A binder for this site on a surface-adhesin protein E-like domain-containing protein, from unclassified Rhodocyclales, has to cover β-strands and loops in which aromatic, aliphatic and charged side chains lie side by side. Burying the nonpolar groups is generally favorable, whereas stripping water from the polar ones has a cost.

Target sequence: MRKAILMVLLTAMCSRAMADWVAIDDASYGRTYVNPGTISKSGELVKVWELIDLKQSREHEGKSFFSFTSEVEYDCVRKTFQVLNTAGLTEHMAKGEVIAGGAGPRQWRPVTGGTAAERSWRFVCGKK

Starting sequence of the 70-residue minibinder: MESPAFEGLSEEELMRLWEKAKARAEEEVDRMIKEGGLNESPGELDYFRSKLVIMFGFEYQEKDAKRLKQ

Co-folded model of the target and the binder:
């Protein structure tokens, strides 16, 4: 009786915690994830939140950060991307405090083959 | 997240701030390469840099905006 209730609660907690980020790449600087629950399509354009989890911390203004989250927009036809927002966080996996971030300059860039951007582009443009 | 940091700057001032942020991102990537922890294609570095630029843009914009408003 009590074990069934506990297992249901633990399962729900684990499912919620693990459902936000899907790993798509592992580069020398860190591992890149996408959040499928944030995918938003509008015509040829798709927005998604991504996470880069750094292998080594970096410093900015004397503060350490271990991860970035970014809102990225992909053009599924032109195969380009632009970064709309970024936030740097003090802990791995978007945990801790935001130390810097904001809106980007809205510049379209090519999605280059063999990169995390290409893997994210394939993922959000329907190439799962 | 809202970012009002760009209000009150002319287009020219904003371009200078982004140029500074881009240069800072290049420096960080160069430092990571020298440390031996970053060995990626140019396209991968461009993807990574495009996110770092925004991080560093807030630092430069905030400082410059305060100086220009005083």
């Amino acid at each position: 009786m009590r074990k069934a209730i506990l297992m249901v609660l633990l399962t729900a907690m684990c499912s919620r915690a693990m459902a936000d980020w899907v790993a798509i790449d592992d580069a020398s600087y860190g591992r890149t994830y996408v959040n499928p629950g944030t995918i938003s399509k509008s015509g040829e354009l798709v927005k998604v939140w991504e996470l880069i989890d750094l292998k080594q911390s970096r410093e900015h203004e004397g503060k350490s950060f271990f991860s970035f989250t970014s809102e990225v927009e992909y053009d599924c036809v032109r195969k380009t991307f632009q970064v709309l927002n970024t936030a740097g966080l003090t802990e791995h996996m978007a945990k801790g405090e935001v130390i810097a971030g904001g809106a980007g300059p809205r510049q379209w860039r090519p999605v280059t083959g063999g990169t995390a951007a290409e893997r994210s582009w394939r993922f959000v443009c329907g190439k799962k | 997240m809202e970012s009002p940091a760009f209000e009150g700057l002319s287009e020219e001032e904003l371009m200078r701030l982004w140029e500074k942020a881009k240069a800072r991102a290049e420096e960080e990537v160069d430092r990571m390469i020298k440390e031996g922890g970053l060995n990626e294609s140019p396209g991968e570095l461009d993807y990574f840099r495009s996110k770092l630029v925004i991080m560093f843009g807030f630092e430069y914009q905030e400082k410059d905006a305060k100086r220009l408003k005083q």

The binder meets the target mainly through its second helix, with additional contacts from the first helix and the connecting loop. All structures and mutational effects here come from computation, not from experiment. Each step mutates the template, meaning the best design so far, and is judged against it; mutations are carried forward only where stated.

Step 1 introduces K51L in the second helix, and the modelled interface deteriorates sharply. In the template, binder K51 forms a salt bridge with target E50 and lies against target I52, S70 and V83. The leucine variant cannot be placed reliably on the target, so its contacts are unknown. Leucine has no charge to offer E50, which is a plausible cause of the loss.

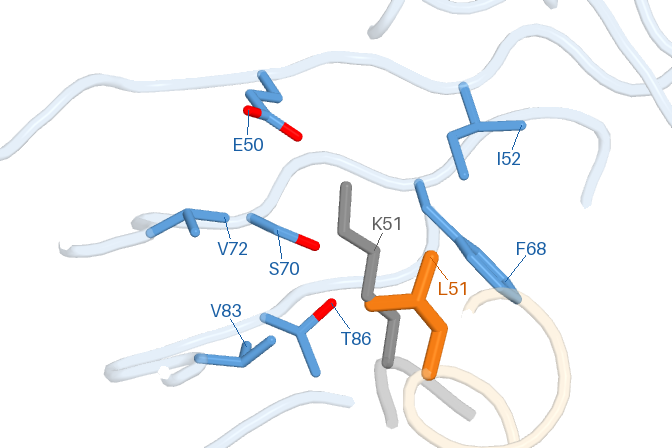
K51L is shown with the old side chain in gray, the new one in orange, and target residues including E50, I52, S70 and V83 in blue. Only one of the repeated predictions is pictured each time, with dashes for its possible hydrogen bonds; the text goes by what most predictions agree on, which may be fewer bonds.

In step 2, M1L at the binder's N-terminus has a neutral predicted effect. The methionine has no stable partner, and the leucine only grazes target N85, A87, G102 and A103, apparently too lightly to matter.

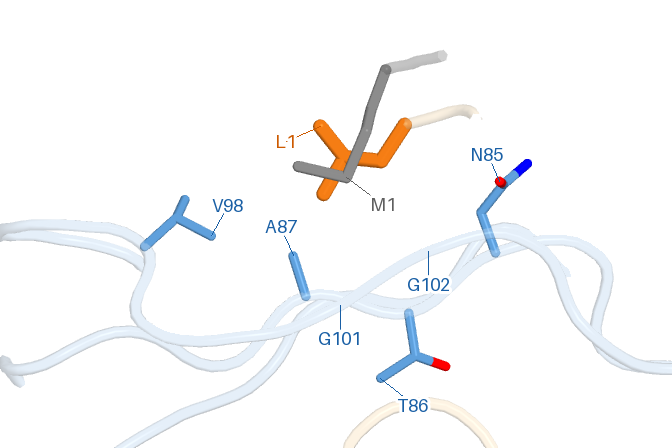
M1L is shown with target N85, T86, A87, V98, G101 and G102.

G43N, in step 3, leaves the modelled interface essentially unchanged. The glycine, early in the second helix, brushes target T112 and T115, while the asparagine rests more fully on T112. Contacts lapse elsewhere, including that of binder E44 with target Y29, and may cancel the gain.

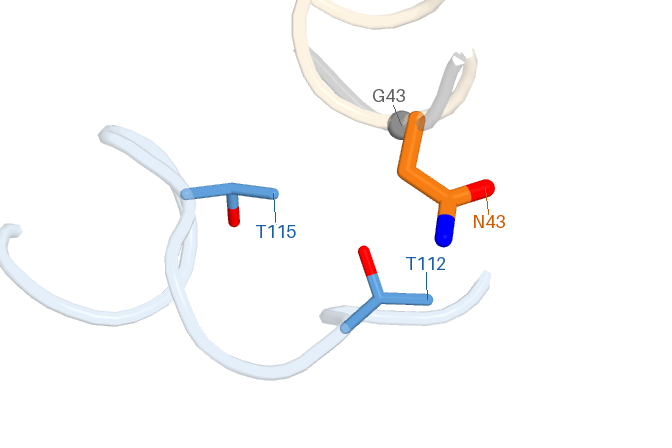
G43N is shown beside target T112 and T115.

Step 4 makes D30E in the first helix, and the predicted effect is positive. Neither side chain holds a steady contact with the target, so local contacts do not explain the result. Farther along, binder Y60 reaches target V98 and binder R67 hydrogen-bonds to target N85, while binder E59 moves off target H60 and E61. The effect may therefore be indirect. D30E joins the template.

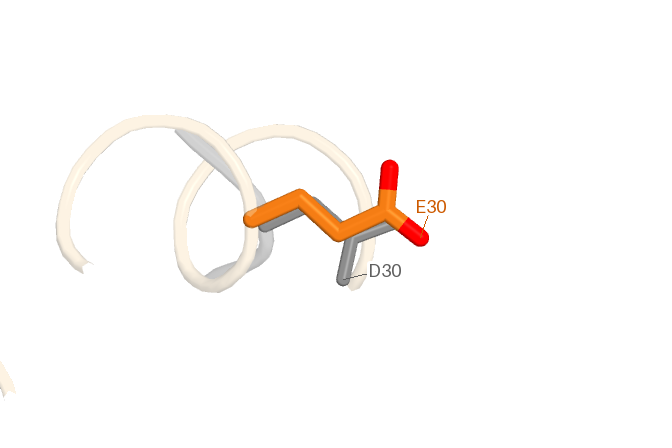
D30E is shown with no target residue near enough to be drawn.

With I54T in step 5, the modelled interface holds level. Binder I54, in the second helix, lies against target V83, T86, G104 and P105; threonine keeps most of these and exchanges P105 for N85. A smaller, more polar β-branched side chain seems to be tolerated here.

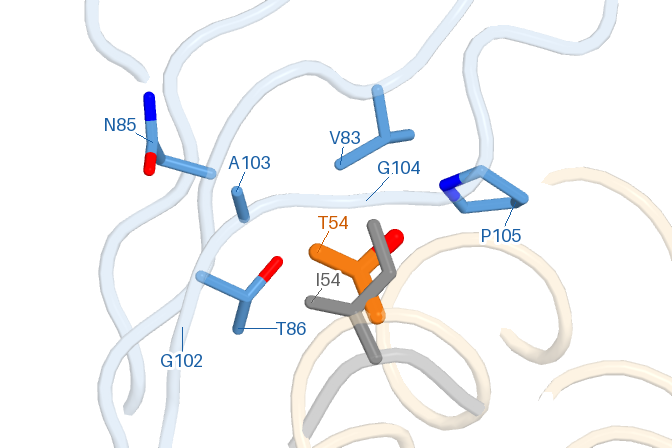
I54T is shown among target residues including V83, N85, T86, G104 and P105.

Step 6 combines S50M and K51H in the second helix, with a strongly negative predicted effect. Methionine contacts target R109, as serine does. Histidine stays against target F68 and V83 and hydrogen-bonds to S70, but the salt bridge to target E50 disappears. A short, mostly neutral side chain failing to pair with E50 would agree with step 1, although the two mutations cannot be separated.

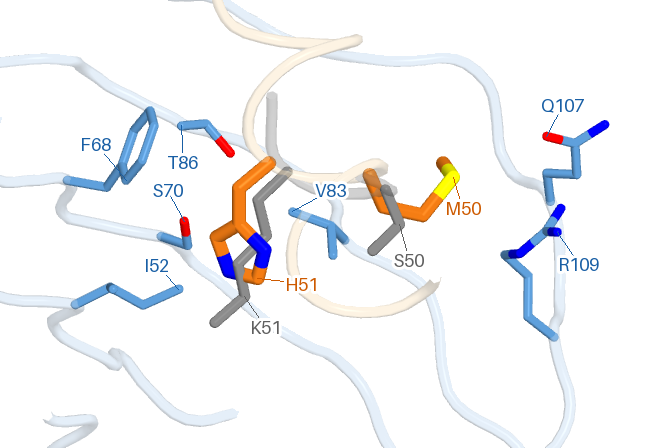
S50M and K51H are shown with target residues including F68, S70, V83 and R109.

In step 7, Y47R causes the modelled interface to deteriorate severely. Binder Y47, in the second helix, sits among target T32, F81, A116 and A117 and hydrogen-bonds to target E50. Arginine forms a salt bridge with E50 and keeps these neighbors except T32. The added ion pair apparently cannot replace an aromatic ring in this largely nonpolar pocket.

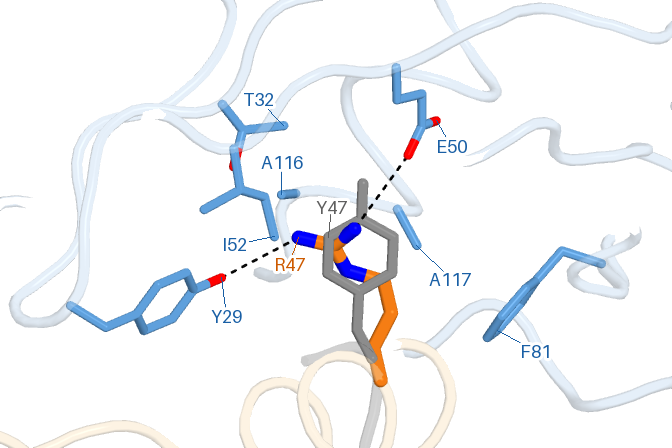
Y47R is shown with target residues including T32, E50, F81, A116 and A117.

Step 8 tests F48H at the next position, and the predicted effect is neutral. Phenylalanine covers target Y29, I52, L54 and F68, whereas histidine retains only Y29, to which it adds a hydrogen bond. Binder M32 now reaches target Y29 and F68, which may make up for the lost nonpolar contact.

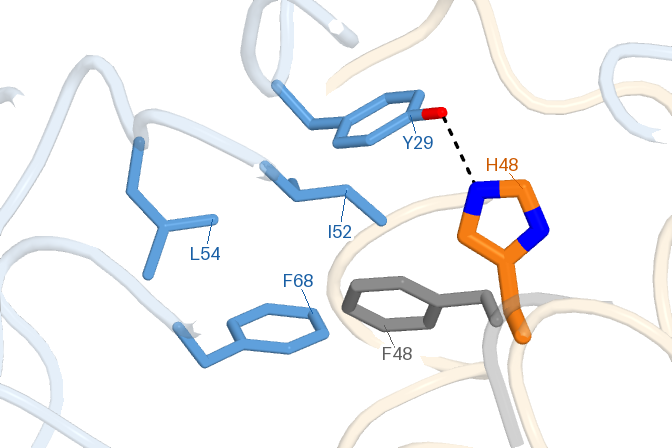
F48H is shown with target Y29, I52, L54 and F68.

For E44R, in step 9, the predicted effect is strongly negative. Binder E44, early in the second helix, lies near the like-charged target D25, but hydrogen-bonds to target Y29 and the backbone of A116. Arginine pairs with D25 and bonds to the backbone of target G114, giving up both original hydrogen bonds. This suggests that the fit against Y29 and A116 matters more than charge complementarity with D25.

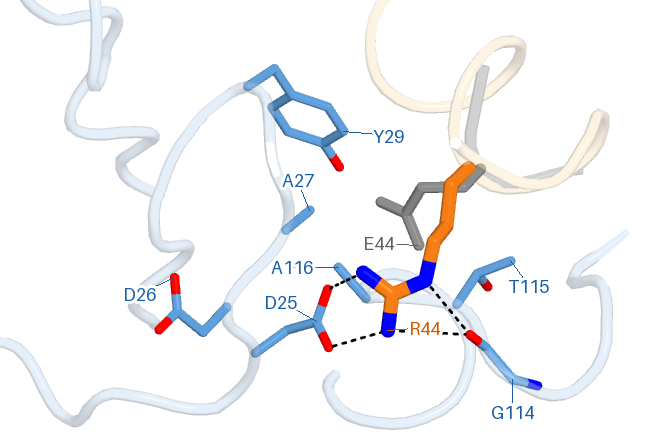
E44R is shown with target residues including D25, Y29, G114, T115 and A116.

Step 10 pairs E40K with G43S, and the modelled interface deteriorates greatly. Binder E40, in the connecting loop, lies along target A27, S28 and Y29 and hydrogen-bonds to both the side chain and backbone of S28. Lysine keeps none of this, and binder E44 also loses target Y29. The new serine hydrogen-bonds to target T112. Loss of the loop anchor is the likelier cause, since position 43 tolerates asparagine, but neither mutation is tested alone.

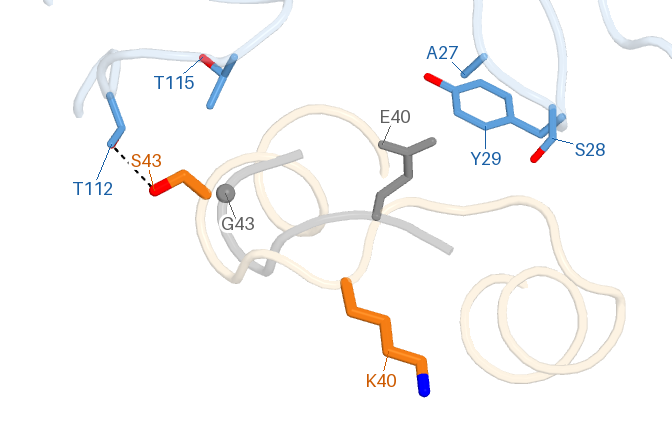
E40K and G43S are shown with target A27, S28, Y29, T112 and T115.

Y47F follows in step 11, with a negative predicted effect. The ring still contacts target F81, A116 and A117, but without the hydroxyl it loses the hydrogen bond to E50 and the contact with T32. The penalty is smaller than for arginine, suggesting that both the ring and its polar tip contribute.

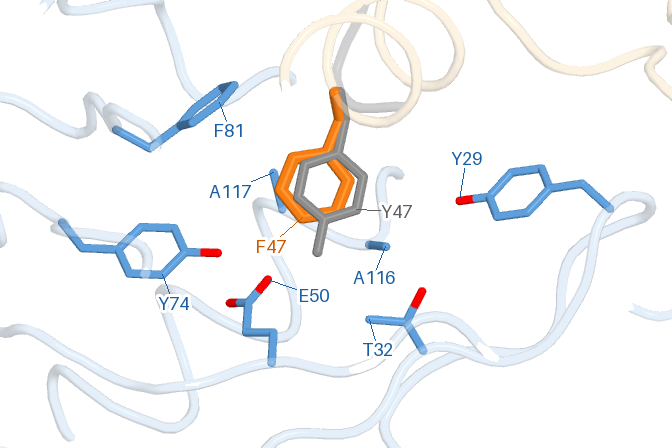
Y47F is shown with target residues including T32, E50, Y74, F81 and A116.

Step 12 places E28T in the first helix, and the modelled interface deteriorates. Binder E28 forms a salt bridge with target R58, whereas threonine finds no lasting partner. The bridge from binder E35 to R58 and the contact of binder F48 with target I52 also vanish, so the cause need not be local.

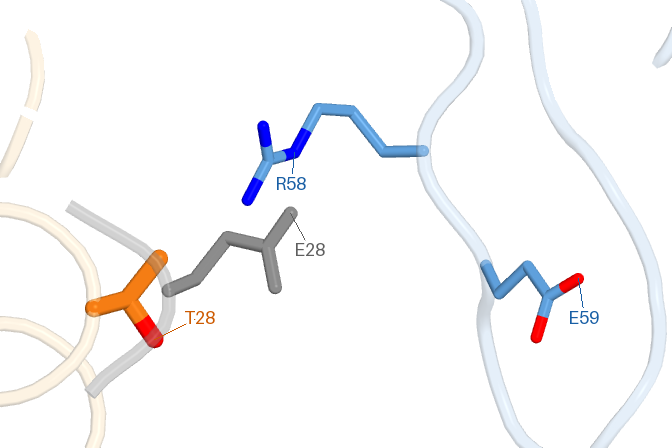
E28T is shown with target R58 and E59.

In step 13, E44Q and E59S enter the second helix together, and the modelled interface improves. Glutamine preserves the hydrogen bonds to target Y29 and the A116 backbone and, unlike glutamate, can donate one to target D25. It thus appears to relieve the repulsion while keeping the fit that arginine loses. Binder E59 only skims target G101, while serine hydrogen-bonds to target H60. Either mutation or both could be responsible, and both pass into the template.

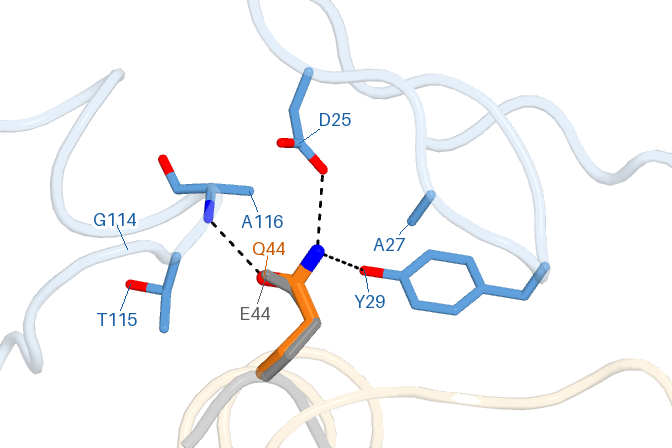
E44Q is shown with target residues including D25, Y29, T115 and A116.

The predicted effect of F58Y, in step 14, is neutral. Both rings extend from the second helix over target G101 and G102, and tyrosine also reaches A103 and hydrogen-bonds to its backbone. That bond may do little more than replace one with water.

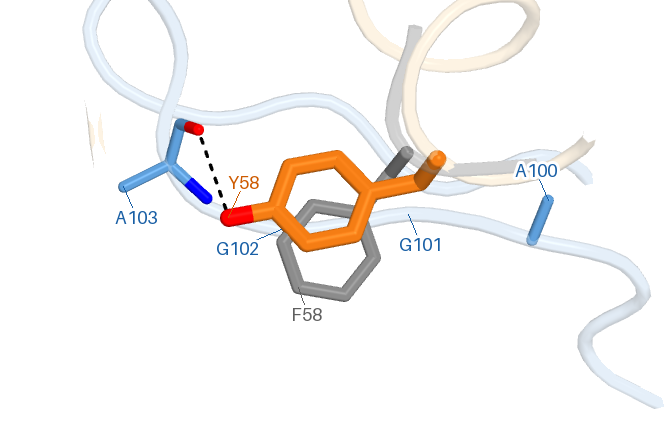
F58Y is shown with target A100, G101, G102 and A103.

Step 15 introduces F48L, and the modelled interface stays about the same. Leucine keeps target Y29 and F68 but no longer reaches I52 and L54. Together with the histidine variant, this suggests that the position does not need the full reach of phenylalanine.

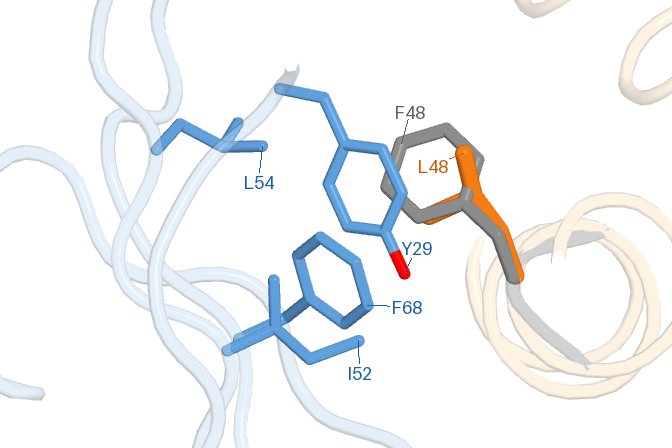
F48L is shown with target Y29, I52, L54 and F68.

Step 16 combines F6I and K51R, with no appreciable predicted effect. Binder F6, in the N-terminal loop, has only a glancing contact with target A103, which isoleucine drops. Arginine maintains the salt bridge to target E50 and hydrogen-bonds to S70. Although the mutations are not isolated, the contrast with leucine and histidine supports a need for a long, cationic side chain at position 51.

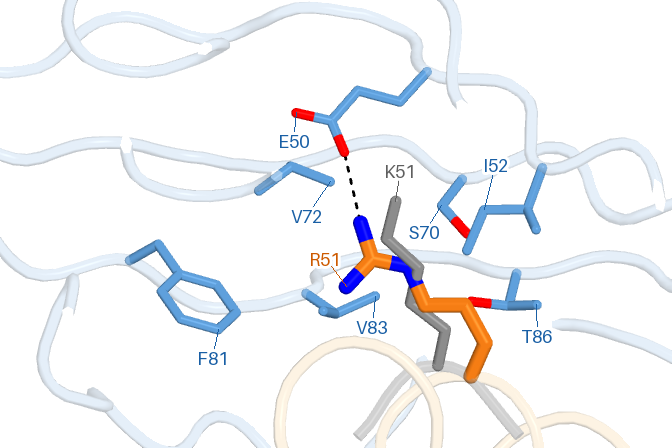
K51R is shown with target residues including E50, I52, S70 and T86.

In step 17, E28D has a positive predicted effect. The shorter aspartate gives up the salt bridge to target R58 and makes no steady contact. Binder R24 shifts from target E59 and H60 to a salt bridge with E61, while binder I54 and M55 gain target N85 and T86, respectively. Threonine also loses R58, with the opposite outcome on an earlier template, so that bridge alone explains neither result. A small change in pose or the retained negative charge may be involved. E28D is carried forward.

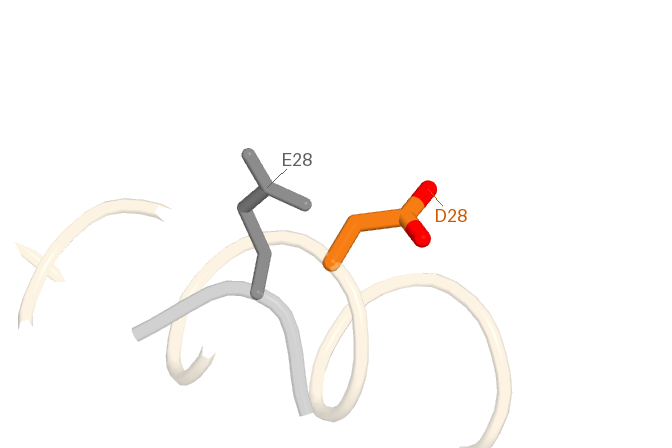
E28D is shown with the old binder laid onto the new pose and no target residue near enough to be drawn.

Step 18 reverses a charge in the first helix with R24E, and the modelled interface is effectively unchanged. The salt bridge to target E61 is lost and glutamate makes no stable contact in its place. That ion pair therefore seems dispensable, and is unlikely to account for step 17.

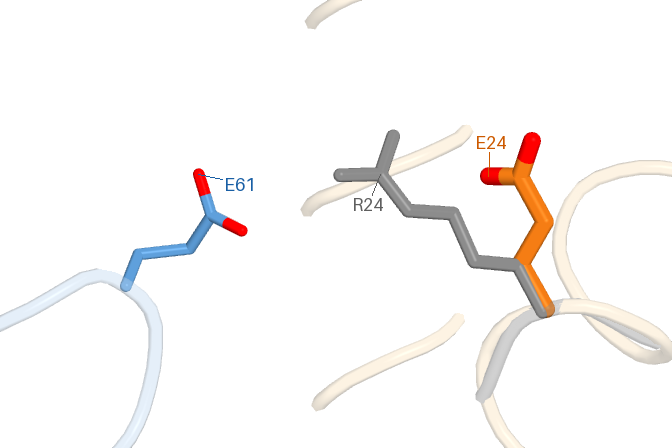
R24E is shown with target E61.

The best design is the template from step 17, which carries E28D, D30E, E44Q and E59S. Its modelled interface is greatly improved over the start and is predicted with confidence.

Final sequence: MESPAFEGLSEEELMRLWEKAKARAEEDVERMIKEGGLNESPGQLDYFRSKLVIMFGFSYQEKDAKRLKQ

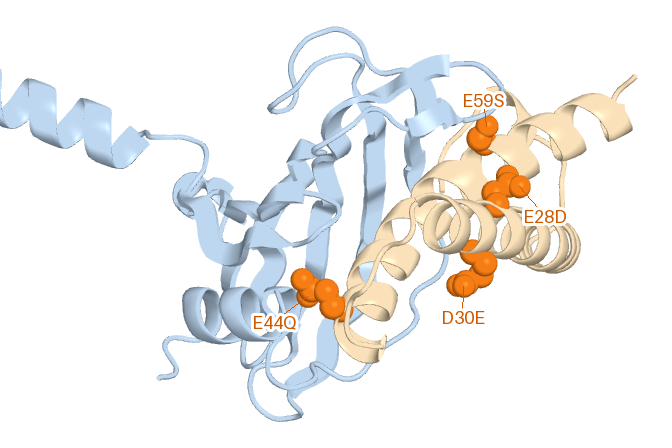
The whole final complex is shown with the target in pale blue, the binder in pale orange, and side chains that differ from the start as orange spheres.

The predictions favor a binder whose second helix meets target E50 with both a tyrosine at position 47 and a long cation at position 51, lysine or apparently arginine. The tyrosine also fills the pocket at target F81, A116 and A117. At binder position 44 they favor glutamine, which links target D25, Y29 and A116, together with serine at 59 beside target H60, though these are tested only as a pair. Glutamate at binder position 40 appears worth keeping for its hold on target S28. Binder F48, L52, I54, M55, F56 and F58 supply nonpolar cover, with some latitude at 48, 54 and 58; the others are untested. Binder D28 and E30 are favored for reasons that direct contacts do not reveal.

The predictions argue against an uncharged residue at binder position 51, removal of the ring or hydroxyl at 47, arginine at 44, threonine at 28 and probably lysine at 40. An added salt bridge or hydrogen bond is not in itself a predicted gain, least of all when it displaces a side chain that already fits.